Side-chain substitutions in a nanobody against a Salipiger STAS domain protein

The target was a STAS domain-containing protein from Salipiger.

Target sequence: MTDVHFHALEPARNRNGEDALVPFLLGARHLPVTISARDVGRLDSHRLQILLVAQKQWASEGIAFQLTDANDTFRAGLERLGLAPDHFDKDPLQ

Starting nanobody, numbered sequentially along the chain: QVQLQESGGGLVQAGGSLRLSCAASGSLSSDVFIGWYRQAPGKQREFVAISLVILTTYAGSVKGRFTISRDNAKNTVYLQMNSLEPEDTAVYYCNVSTKKDAYWGQGTQVTVSA

Computed backbone of the complex, before any changes:
């Protein structure tokens, strides 16, 4: 059985604004998810806000939302956009 | 294929309010991201607000003053803007992101005078 609840963030959003993160999240609604930030090369404001609102939505449904493998670029992106670098290290359900 | 049309922009004095509307030309699924962005002259487009279902996040500069909402019966997304400041002057764009594609409106100008 394939675990359909995992998504690795792409290094950056493409020029047309396409982002595999959105289809993944919308397809995994009501399921626990794990998102890897290992490969992030640039964290833009749009992707950050998608992650933030999704984290809130999953938490409101009592469903796990986990971000793993946050690299230094991802954490610096959080700080640049006004968040603690460890914002996603804790699942809000904990 | 979804087309988005913003309206409700205009000139308002500081401290005033405006409500922006974004009408969609097709039926919108309930499971989409909806949002507002803005672009001031000479600056890059910046995030204002985004929602999934009923949960929302806002840019820090607008939190507490702006509220995103939608009326599913009218296929319309709203941005209520209160306590407007001159720094809120920009072209405001609505955005809908679905499993298939992202859609943007043409923008509506908001001008806040001192």
């Amino acid at each position: 059985m394939t675990d359909v609840h995992f998504h690795a963030l792409e290094p950056a959003r493409n020029r047309n604004g396409e982002d595999a993160l959105v289809p993944f999240l919308l397809g995994a609604r009501h399921l626990p998810v794990t998102i890897s930030a290992r490969d992030v090369g640039r964290l833009d404001s749009h992707r950050l806000q998608i992650l933030l609102v999704a984290q809130k939505q999953w938490a409101s449904e009592g469903i796990a939302f986990q971000l793993t493998d946050a690299n230094d670029t991802f954490r610096a992106g959080l700080e640049r956009l006004g968040l603690a670098p460890d914002h996603f290290d804790k699942d809000p359900l904990q | 294929q979804v087309q988005l049309q913003e309206s409700g922009g205009g000139l308002v004095q500081a401290g005033g309010s405006l409500r922006l509307s974004c009408a969609a030309s097709g039926s919108l699924s309930s499971d989409v991201f909806i949002g507002w962005y803005r672009q001031a002259p000479g600056k890059q487009r910046e995030f204002v607000a985004i929602s999934l279902v009923i949960l929302t996040t806002y840019a820090g500069s607008v939190k507490g003053r702006f509220t995103i909402s939608r009326d599913n019966a009218k296929n319309t997304v709203y941005l209520q803007m209160n306590s407007l400041e001159p720094e809120d002057t920009a072209v405001y764009y609505c955005n809908v992101s679905t499993k298939k594609d992202a859609y943007w409106g043409q923008g509506t100008q908001v001008t806040v005078s001192a």

All structures and binding outcomes described here were predicted by computation, and none was measured.

(1) The first mutant carried T98I in CDR3, where the threonine grazed target V22 and L26. The substitution appeared detrimental to predicted binding and was dropped. Isoleucine brushed only L26, and the neighbouring binder K99 no longer rested on that leucine, so the larger side chain may have unsettled the loop.

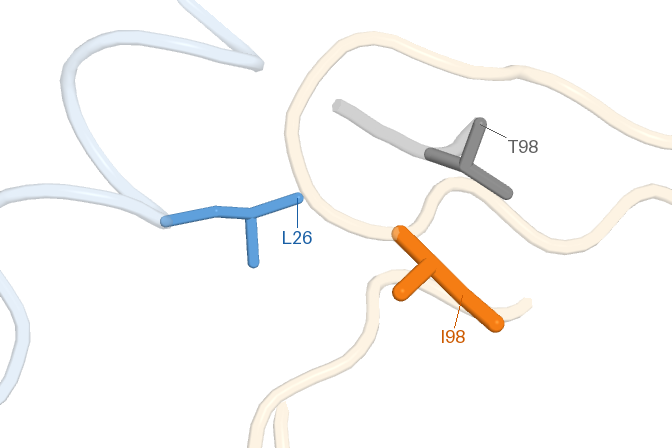
T98I beside target L26, with the old side chain gray, the new one orange and target residues blue. Throughout, dashed lines are the polar contacts of just the one model drawn; the discussion ignores those that don't recur across predictions.

(2) S97T altered a CDR3 serine that lightly touched target V22, L26 and H46. The computed verdict was greatly reduced binding, and serine stayed. No reliable pose emerged. Threonine branches right next to the backbone, where there may have been little room.

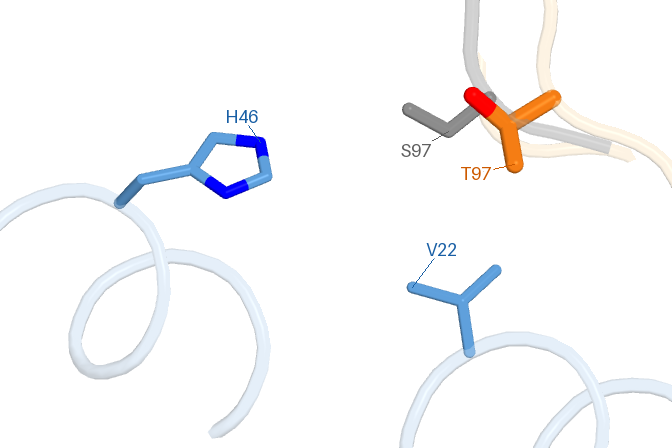
S97T with target V22 and H46.

(3) This mutant combined D31M and F33N in CDR1 with I54V in CDR2. Binder D31 had formed a salt bridge with target R29, F33 had packed against target V22, L26, I50 and V53, and I54 had grazed target Q57. The model expected binding to fall steeply, and the set was discarded. The complex could not be placed with confidence. A charge pair and a large nonpolar contact had been removed together, so the blame could not be divided.

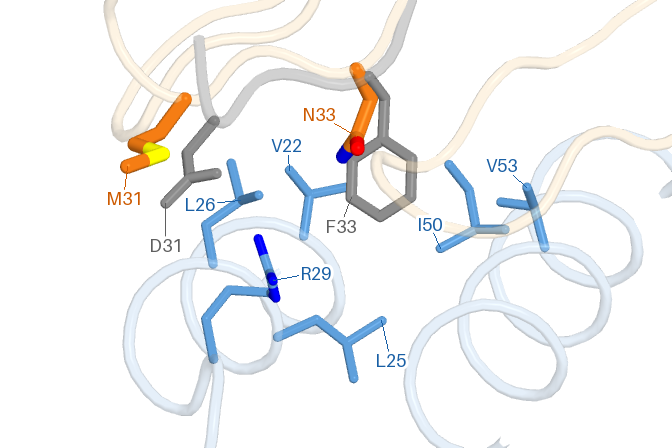
F33N and D31M, overlaid on the earlier pose, with target V22, L26, R29, I50 and V53.

(4) T56K replaced a CDR2 threonine that made a backbone hydrogen bond to target K56. Judged against the running best, the mutant's predicted hold was neither firmer nor looser, and threonine was retained. Lysine kept the same bond, as suits a contact that depends little on the side chain.

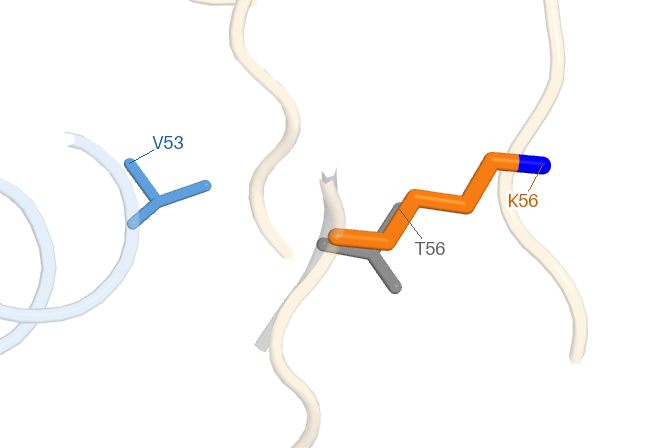
T56K near target V53.

(5) F33I changed, on its own, the phenylalanine lying against target V22, L26, I50 and V53. With this substitution, the target was predicted to find the nanobody a far looser partner, and it was rejected. The model settled on no dependable pose. Nonpolar character alone was evidently insufficient, and the broad ring was probably needed to span these helical side chains.

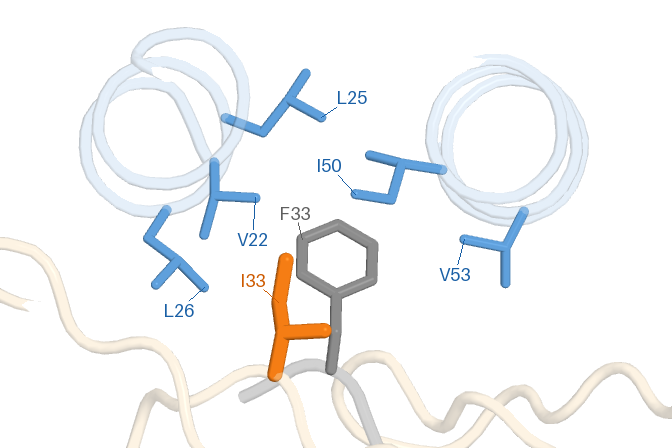
F33I with target V22, L25, L26, I50 and V53.

(6) L55I exchanged a CDR2 leucine that lay against target K56 and Q57. It appeared beneficial to predicted binding, and the mutant became the running best. Isoleucine kept both contacts, added target V53 and S60, and made a backbone hydrogen bond to Q57. Binder T56 and T57 lost their hydrogen bonds, and T57 its contact with target L52. The loop seemed to have found a better seat on the helix despite those losses.

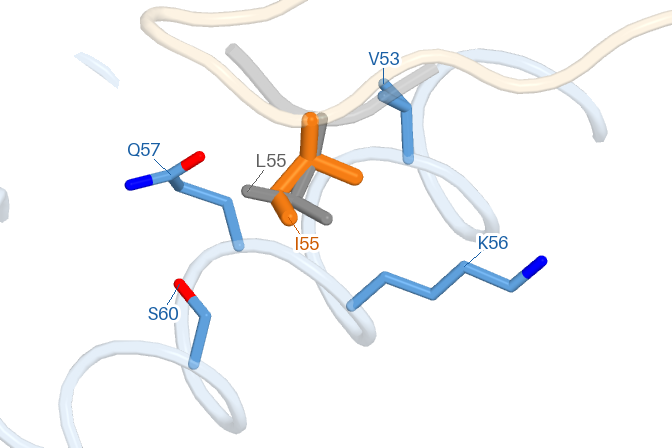
L55I with target V53, K56, Q57 and S60.

(7) K99F replaced the CDR3 lysine resting on target L26. The model's verdict was sharply reduced binding, so lysine remained. There was no trustworthy pose to explain why. A flexible lysine can lay its carbon chain along a leucine while its charge stays in water, an arrangement that a rigid ring perhaps could not imitate.

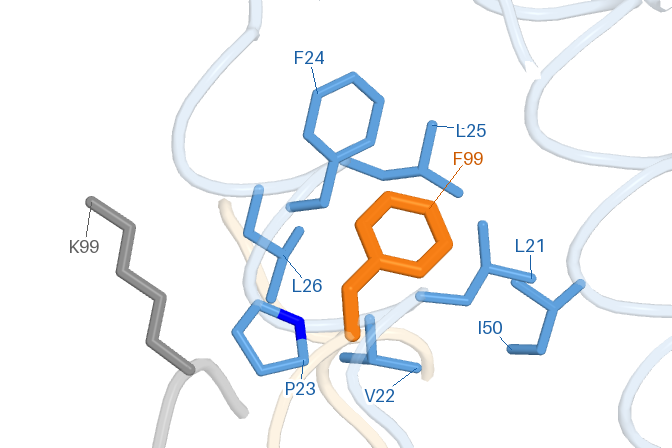
K99F, overlaid on the earlier pose, with target V22, P23, L25 and L26.

(8) I55Y changed the isoleucine that touched target V53, K56, Q57 and S60. The model expected binding to fall a long way, and isoleucine was kept. Tyrosine packed only against K56, and the backbone bond to Q57 vanished. Binder I50 and L52 both left target V53, and binder T57 left target K56 while regaining its hydrogen bond to target Q49. The bulky ring probably pushed CDR2 out of position.

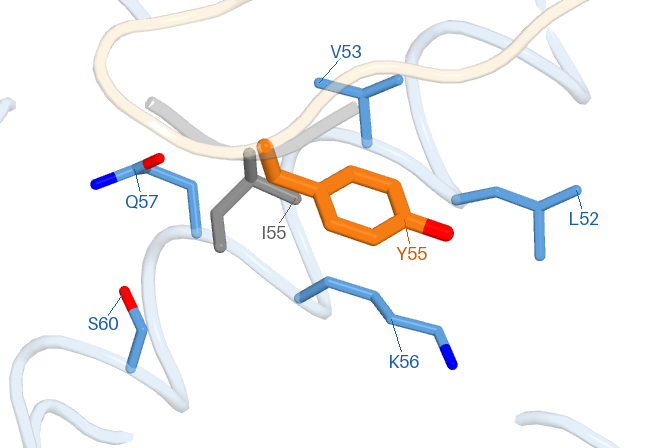
I55Y with target L52, V53, K56, Q57 and S60.

(9) F33L, T57S and S97G came together. In the running best, F33 covered target V22, L25, L26, I50 and V53, T57 met target V53 and K56, and S97 met target V22. Against that design, the mutant's modelled hold was looser, and it was set aside. Leucine reached only V22 and I50, while the new serine and glycine made only glancing contacts. Binder L52 gained target A54, and binder I54 a backbone bond to target Q57, but these apparently did not offset the thinner packing left by three smaller residues.

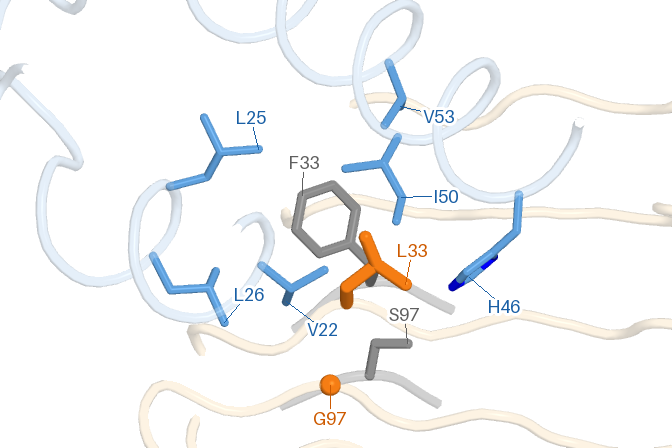
F33L and S97G with target V22, L25, L26, H46, I50 and V53.

(10) The next mutant carried D31P, I50G and K100S. Binder D31 had paired with target R29, binder I50 had packed against target Q49, I50 and V53, and K100 had no consistent partner. The target was predicted to find this a much looser partner, and none of the substitutions was kept. No convincing pose was found. The missing charge, the missing isoleucine side chain or altered backbone flexibility could each have contributed.

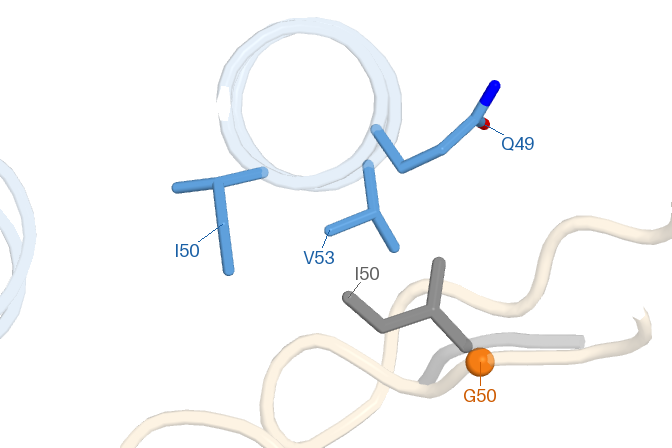
Binder I50G, overlaid on the earlier pose, with target Q49, I50 and V53.

(11) S97M replaced the CDR3 serine, which at this stage packed only against target V22. The substitution appeared beneficial in the model and was carried into the running best. Methionine reached target V22, H46 and I50, and binder I54 gained a backbone hydrogen bond to target Q57. Set beside the threonine result, this suggested a space that a long, unbranched side chain could fill without crowding the backbone.

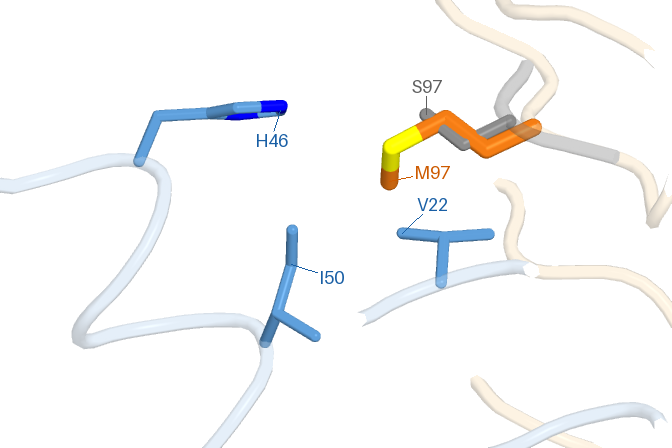
S97M with target V22, H46 and I50.

(12) L52H changed a CDR2 leucine lying against target V53 and Q57. The predicted verdict was reduced binding, and leucine stayed. Histidine kept both partners, although binder I55 lost target S60. The contacts explained little, but a polar ring may have suited the valine surface less well.

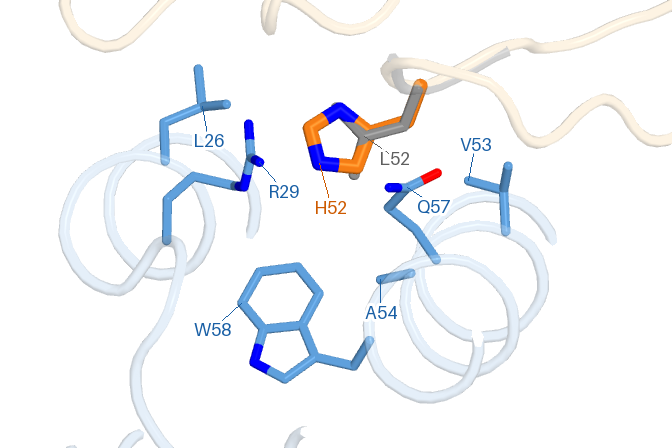
Binder L52H with target R29, V53, A54, Q57 and W58.

(13) D31T, F33Y and I54R were introduced at the salt bridge to target R29, the ring on the nonpolar patch and the backbone bond to target Q57, respectively. The model expected binding to fall markedly, and the running best stood. No pose could be trusted. Threonine could not supply the charge, tyrosine may have buried a hydroxyl, and arginine added positive charge near target K56, but none of these effects was isolated.

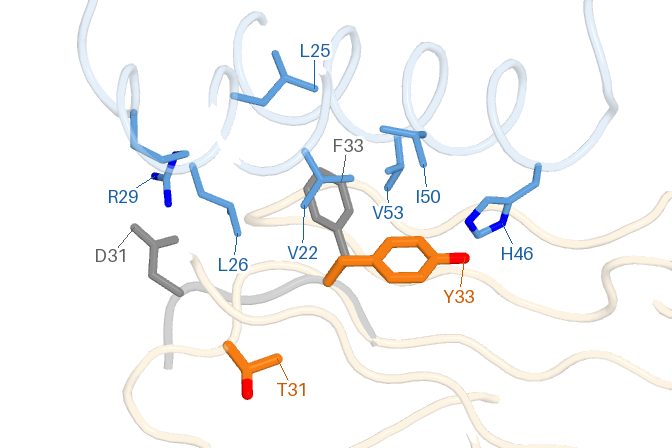
F33Y and D31T, overlaid on the earlier pose, with target V22, L26, R29, I50 and V53.

(14) D31M was then made alone, replacing the aspartate that packed and paired with target R29. Compared with the running best, its computed hold was far looser, and aspartate was retained. Methionine only skimmed target L26 and R29, and binder I50 lost contact with target I50. The salt bridge thus seemed to be an anchor, whose removal may also have hurt the three combined mutants that lacked it.

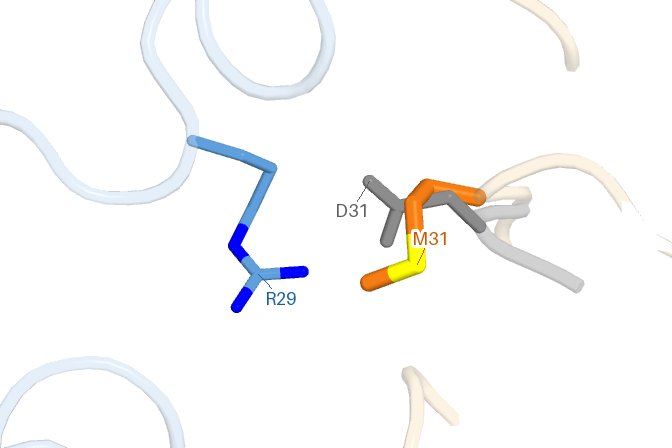
D31M with target R29.

(15) This mutant combined S30N, I54E and I55A. Binder S30 had no lasting contact, I54 and I55 each made a backbone bond to target Q57, and I55 also packed against target V53, K56, Q57 and S60. The target was predicted to find it a tighter partner, and it became the running best. N30 remained free, both backbone bonds survived, and A55 still touched K56 and Q57. Binder T56 recovered its backbone bond to target K56, while binder Y37 and T57 lost packing against target H46 and K56, respectively. Alanine may have let the loop sit close, and glutamate may have complemented the nearby positive charge, though no salt bridge appeared. No single substitution could be credited.

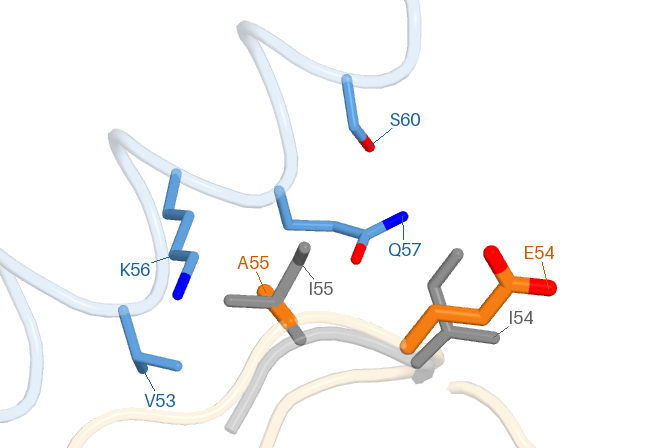
I55A and I54E with target V53, K56, Q57 and S60.

(16) D101G removed a CDR3 aspartate that had lain near the like-charged target E18 in the starting design but by now had no steady contact. It appeared inconsequential for predicted binding and was not adopted. Glycine also made no steady contact, consistent with a peripheral position. Elsewhere, binder Y37 regained packing against target H46, and binder D31 lost its packing against target R29.

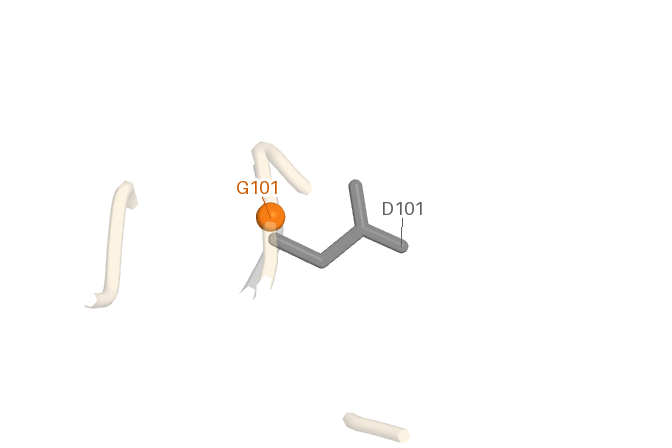
D101G, with no target residue close enough to be drawn.

The best design overall was mutant 15, which differed from the start by S30N, I54E, L55A and S97M. Its interface was modelled with confidence, and its predicted binding was far better than that of the starting nanobody.

Final sequence: QVQLQESGGGLVQAGGSLRLSCAASGSLSNDVFIGWYRQAPGKQREFVAISLVEATTYAGSVKGRFTISRDNAKNTVYLQMNSLEPEDTAVYYCNVMTKKDAYWGQGTQVTVSA

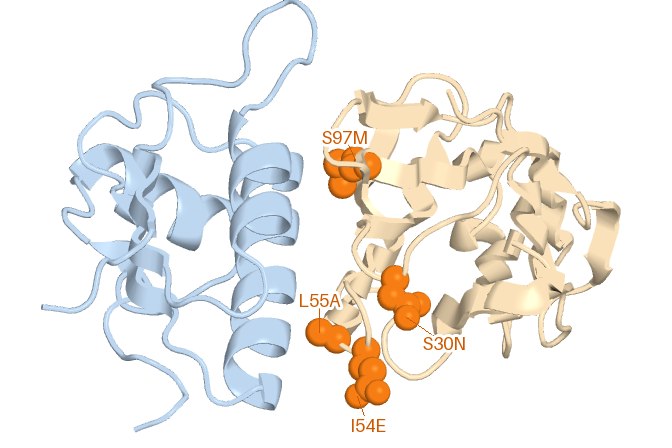
The final complex, with the target pale blue, the binder pale orange and side chains that differ from the start as orange spheres.

For this target, the predictions favored a binder that covered the nonpolar helical patch of V22, L25, L26, I50 and V53 and paired a negative charge with R29. On the binder, that meant phenylalanine at 33, a long unbranched methionine at 97, lysine at 99 against target L26, and aspartate at 31. Binder I50, L52 and V53 supplied further aliphatic packing, while framework Y37 and F47 met target H46 and Q49, although V53, Y37 and F47 were never varied. Binder positions 54 to 56 made backbone hydrogen bonds to target K56 and Q57, with isoleucine favored over leucine at 55 and alanine favored alongside N30 and E54. Positions 56 and 101 each tolerated the one substitution tried.

The predictions disfavored removing the charge at 31, replacing the ring at 33 with an aliphatic side chain, and introducing threonine at 97, isoleucine at 98, histidine at 52 or an aromatic ring at 55 or 99.